# Designing an antibody against RL22 from Hepatospora eriocheir

The antibody Fv covers a surface of RL22 made of short helical stretches and the loops beside them, where acidic and other polar side chains lie next to aliphatic and aromatic ones. All structures here are computed, and each mutation's effect is judged from a prediction rather than a measurement.

Target: MSNSEVLNQNDERTFTVNFKNQVEDGLITSQSLIDFLKDKVKIRNRKEVAMNEIAYVDNETGINIVTKRENLHKQNLKKYLQRFLKTKGYGQFCRVSGDGSDLIEFQYRNVQQEETNEQ

Starting antibody: VH: QVQLVQSGGEVKKPGASVKVSCKASGYTFTKSTISWVRQAPGQGLEWMGWINTDDGSAKYAQKVQGRVSMTIDTHTSTANMELRSLRSDDTAVYYCAKRDIEEGLTGRPGGSEVWGQGTTVTVSS VL: DVVMTQSPLSLPVTLGQPASISCRSSQSLVNSDGDRKLSWFQQRPGQSPRRLIYKGSNRDSGVPDRFSGSGSGTDFTLKISRVEAEDVGVYYCMQTVQSPYTFGGGTKVEIK

Residues are numbered sequentially along each chain, without an antibody numbering scheme. At the start, the heavy chain lies across target G26, L27, T29, K88, Y90 and F93, while the light chain meets target K20, N21, E24, D25 and Y108. Each variant is made from the best design so far and compared with it.

## The CDR-L1 and CDR-H3 loops

What does light G34R do in CDR-L1? Predicted affinity stays about the same, and the mutation is not kept. The glycine has no steady target contact, and the arginine only grazes target E115. The pose shifts, with heavy L105 moving from target Y108 to Y90, for no net benefit.

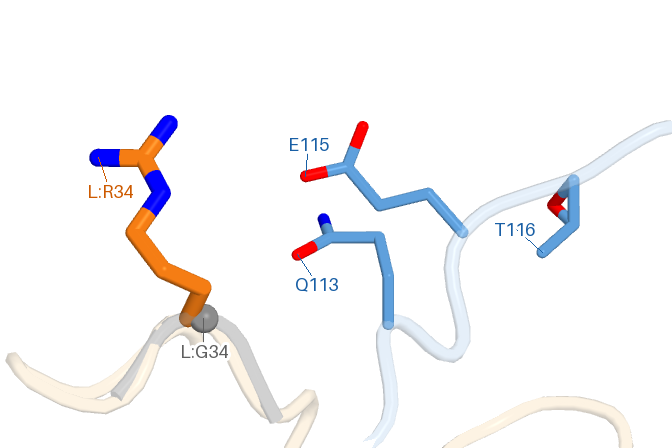
Light G34R near target Q113, E115 and T116, with the old side chain in gray, the new one in orange and target residues in blue. Dashes in these pictures mark polar contacts in a single prediction; the discussion ignores those that don't recur across predictions.

How does heavy E102Q fare together with light G34P? The modelled interface deteriorates, so both are dropped. Heavy 102 rests against target F93 either way, and light 34 stays out of contact. Elsewhere, heavy N52 and D55 lose hydrogen bonds to target Y90 and S32, and the bond to target N21 passes from light D33 to light N31. Proline may constrain its loop, but neither mutation can be singled out.

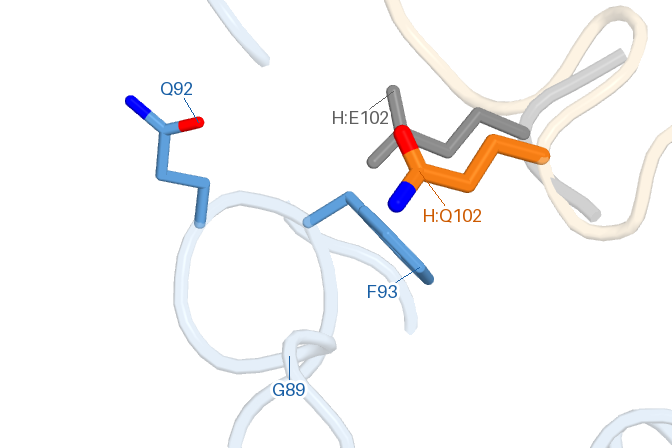
Heavy E102Q beside target G89, Q92 and F93.

Does heavy R108L matter in CDR-H3? It leaves predicted binding essentially unchanged and is set aside. Neither arginine nor leucine holds a steady contact with RL22, which probably explains why the charge is dispensable.

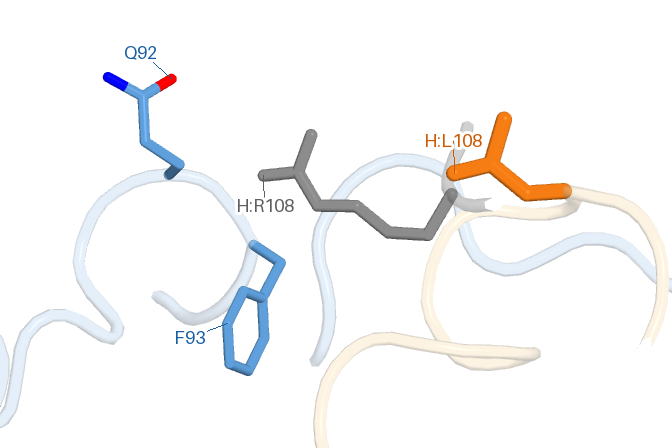
Heavy R108L with target Q92 and F93.

What happens with light D33I and light S99E? The pair is predicted to impair binding and is not adopted. Isoleucine still lies against target Y108 and N21 but cannot make the aspartate's hydrogen bond to N21. Light 99 goes from brushing target E24 to brushing V23. Light Y101 loses its packing and side-chain hydrogen bond with E24, though light N31 gains a bond there. Lost polar pairing or added negative charge near E24 could be responsible.

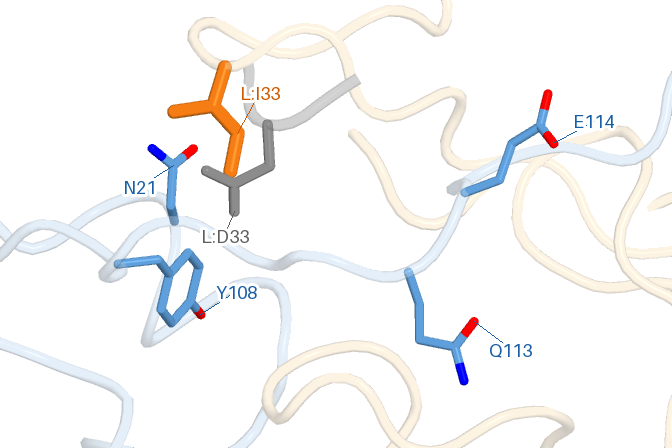
Light D33I among target N21, Y108, Q113 and E114.

## CDR-H2 and the target loop around L27

What follows from heavy N52L? Predicted affinity increases, and this variant becomes the best design so far. Asparagine hydrogen-bonds to target Y90 and the backbone of G26 and L27, whereas leucine packs against L27 and I28. The pose shifts, and heavy S57 gains a hydrogen bond to target S32. A nonpolar side chain seems to suit this greasy patch, since burying a polar group costs it its bonds to water.

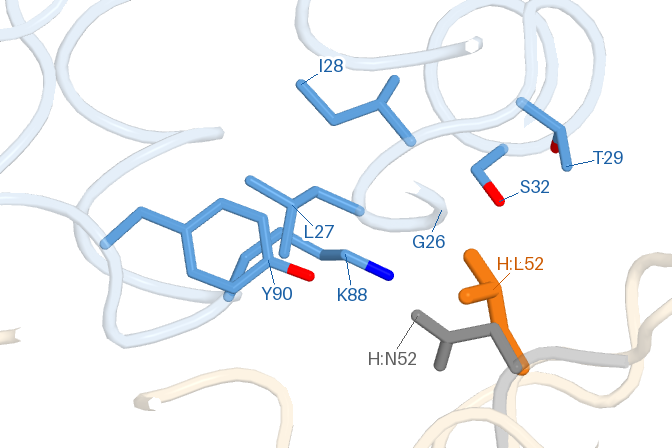
Heavy N52L with target G26, L27, I28, T29 and Y90.

And heavy S57W, in the same loop? The modelled interface deteriorates sharply, so serine stays. Its small hydroxyl side chain sits against target T29 and hydrogen-bonds to T29 and S32. Tryptophan gives up those bonds and lies along target Q31, S32 and D35 instead. Contacts gained elsewhere do not compensate, suggesting that this spot favors a compact polar residue.

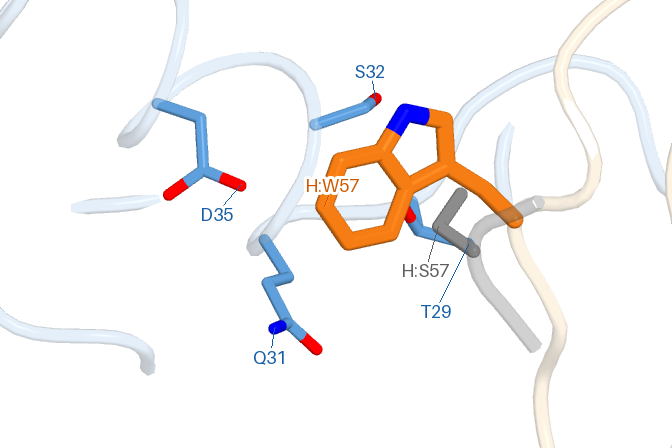
Heavy S57W beside target T29, Q31, S32 and D35.

## The light framework and CDR-H3

Does light Y54D, in the framework, have an effect? Predicted affinity holds roughly level, and the mutation is left behind. Tyrosine only skims target E114, and aspartate has no steady contact. CDR-H3 trades contacts, with heavy P109 meeting target F93 as heavy L105 leaves it.

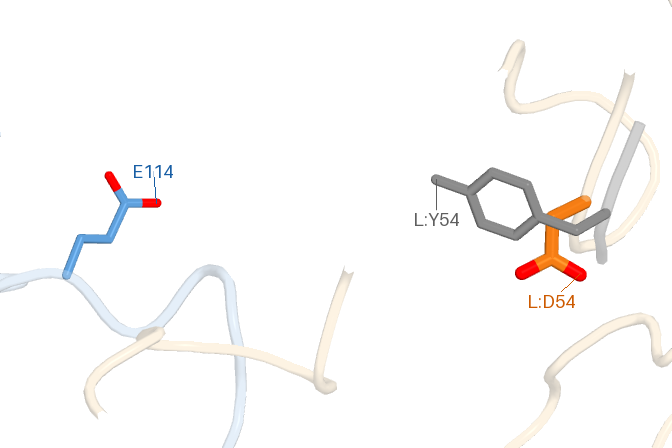
Light Y54D near target E114.

What comes of heavy G104F with heavy T106R? Together they are expected to enhance affinity, and both join N52L in the best design so far. Glycine scarcely reaches target E114, while phenylalanine packs against D25 and L27. Threonine has no steady partner, while arginine lies on target F93, as its long, flat-ended side chain often does with aromatic rings. Heavy K31 and R99 also gain hydrogen bonds to the backbone of target K88 and G26, respectively. This variant alone cannot divide the credit.

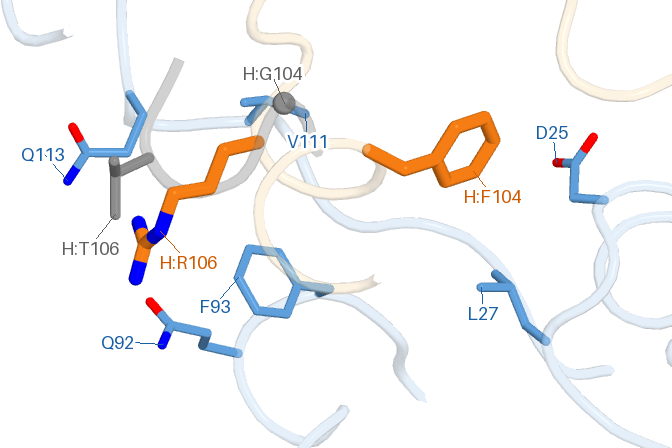
Heavy G104F and T106R with target D25, L27 and F93, the old binder laid onto the new pose.

How do heavy L105T and heavy R106Y compare? Predicted affinity decreases, and neither is retained. Leucine nestles among target Y90, F93 and Y108, but the shorter, more polar threonine only grazes F93. Tyrosine at heavy 106 leaves F93 for target V111 and E115. Weaker coverage of the aromatic patch is a plausible cause, and both mutations reduce it.

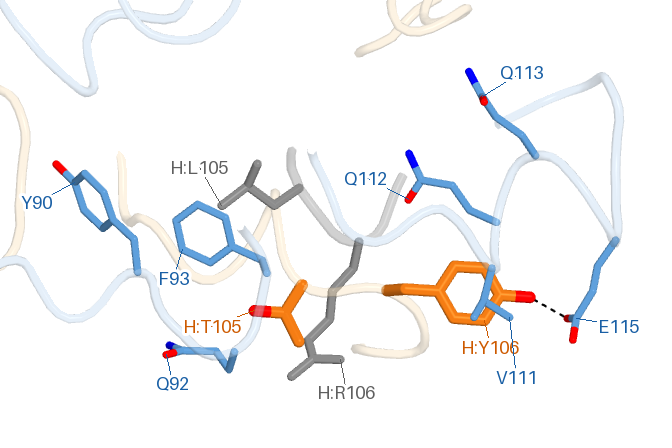
Heavy L105T and R106Y with target Y90, F93, V111 and E115.

## Across the heavy-chain loops

What about heavy A58G with heavy P109R? The modelled interface is much the same, and the pair is not carried forward. Alanine and glycine both just brush target T29, and neither residue at heavy 109 has a steady contact.

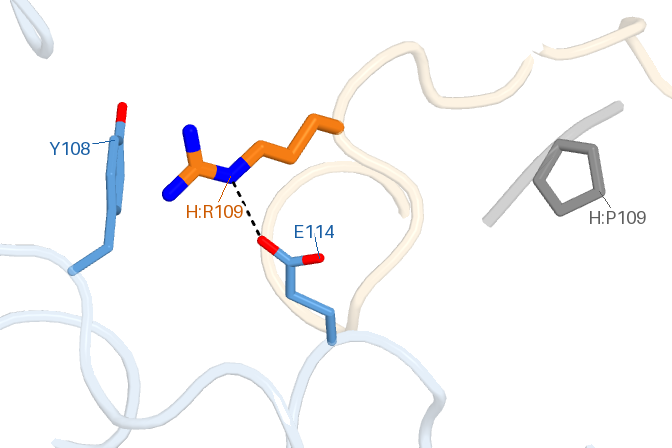
Heavy P109R with target Y108 and E114, the old binder laid onto the new pose.

What is the result of heavy T33V with heavy S57I? They are predicted to impair binding severely and are discarded. No reliable pose emerges, so new contacts cannot be described. Each removes a hydroxyl: heavy T33 hydrogen-bonds to the backbone of target G26, and heavy S57 to target T29 and S32. The outcome fits the earlier S57W result, though T33V's share is unknown.

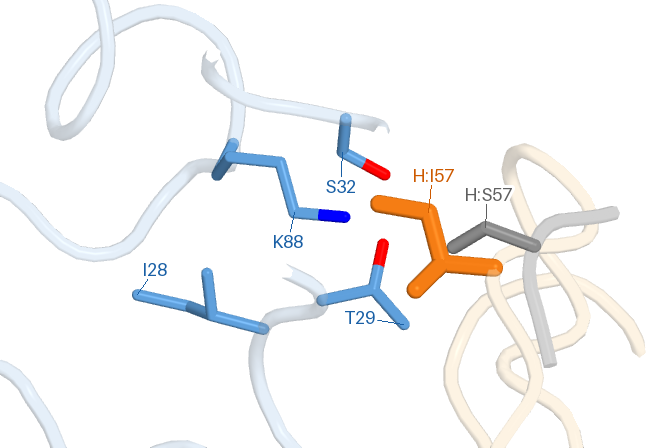
Heavy S57I with target I28, T29, S32 and K88, the variant laid onto the earlier design's pose.

How does heavy P109R behave alone? Predicted binding barely moves, and proline remains. Arginine again finds no lasting partner. Since the paired variant behaves similarly, A58G appears neutral too.

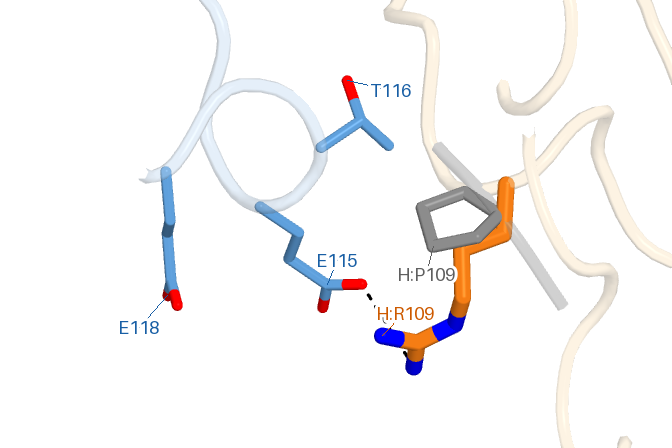
Heavy P109R near target E115, T116 and E118.

What does heavy F104S do? Predicted affinity is about unchanged, so phenylalanine is retained. Serine keeps the contact with target L27 but loses D25, and the hydrogen bonds that heavy K31 and R99 had gained disappear. The ring therefore seems unnecessary, hinting that T106R, or simply replacing the glycine, accounts for the earlier gain.

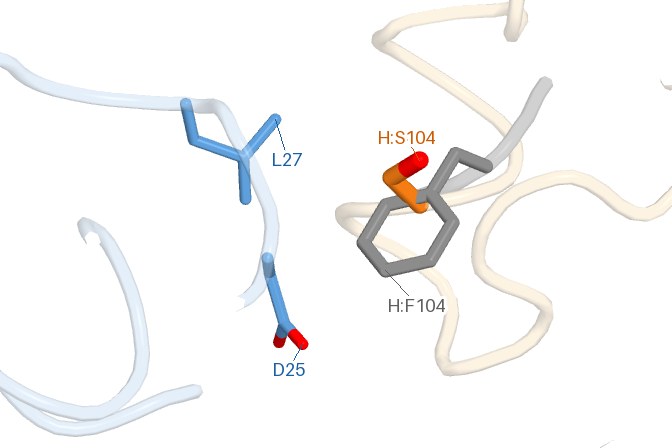
Heavy F104S beside target D25 and L27.

Does heavy R108L act differently with the present CDR-H3? Once more the modelled interface shows no real change, and the mutation is not kept. Neither side chain engages the target steadily.

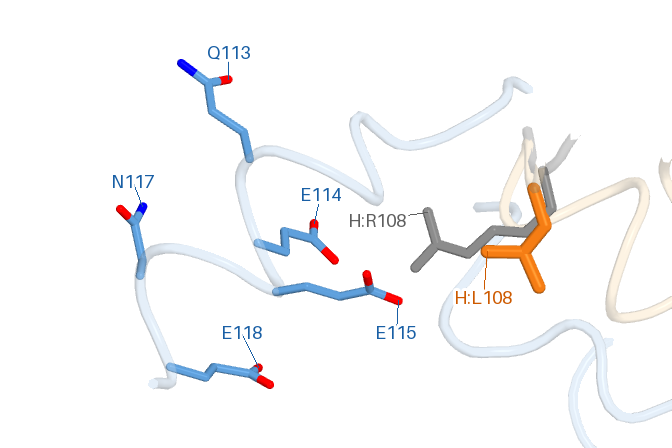
Heavy R108L near target Q113, E114, E115, N117 and E118.

## The interface as a whole

The best design overall carries heavy N52L, G104F and T106R. Its modelled interface is confident and greatly improved over the start.

Final antibody: VH: QVQLVQSGGEVKKPGASVKVSCKASGYTFTKSTISWVRQAPGQGLEWMGWILTDDGSAKYAQKVQGRVSMTIDTHTSTANMELRSLRSDDTAVYYCAKRDIEEFLRGRPGGSEVWGQGTTVTVSS VL: DVVMTQSPLSLPVTLGQPASISCRSSQSLVNSDGDRKLSWFQQRPGQSPRRLIYKGSNRDSGVPDRFSGSGSGTDFTLKISRVEAEDVGVYYCMQTVQSPYTFGGGTKVEIK

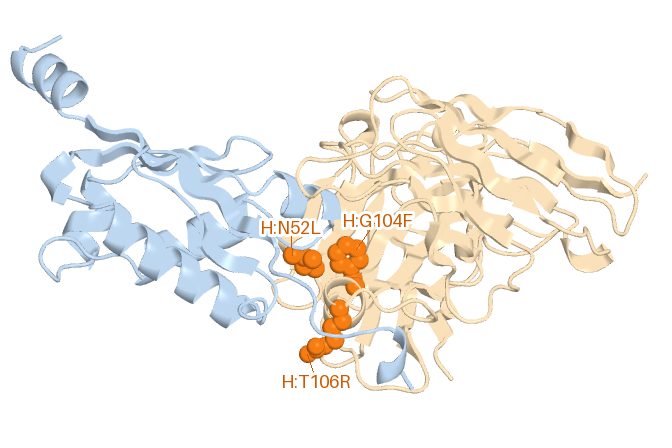
The whole final complex, with the target in pale blue, the binder in pale orange and side chains that differ from the start as orange spheres.

The predictions favor nonpolar packing against target L27 and the aromatic patch of Y90, F93 and Y108. Leucine at heavy 52 has the clearest support, while heavy I101, L105 and R106 cover the rings. Heavy 104 accepts either phenylalanine or serine.

Around this patch, they favor keeping small hydroxyl side chains at heavy 57, facing target T29 and S32, and probably at heavy 33, facing G26. The final model also pairs heavy D54 and D55 with target K88, light K37 with target D25, and light S99 and Y101 with target E24, although none of these is tested alone.

The predictions argue most strongly against bulky or nonpolar residues at heavy 57. More tentatively, they disfavor pulling CDR-H3 off the aromatic patch or adding acid near target E24. Changing side chains that lack a steady contact, such as heavy 108 and 109, brings no predicted gain.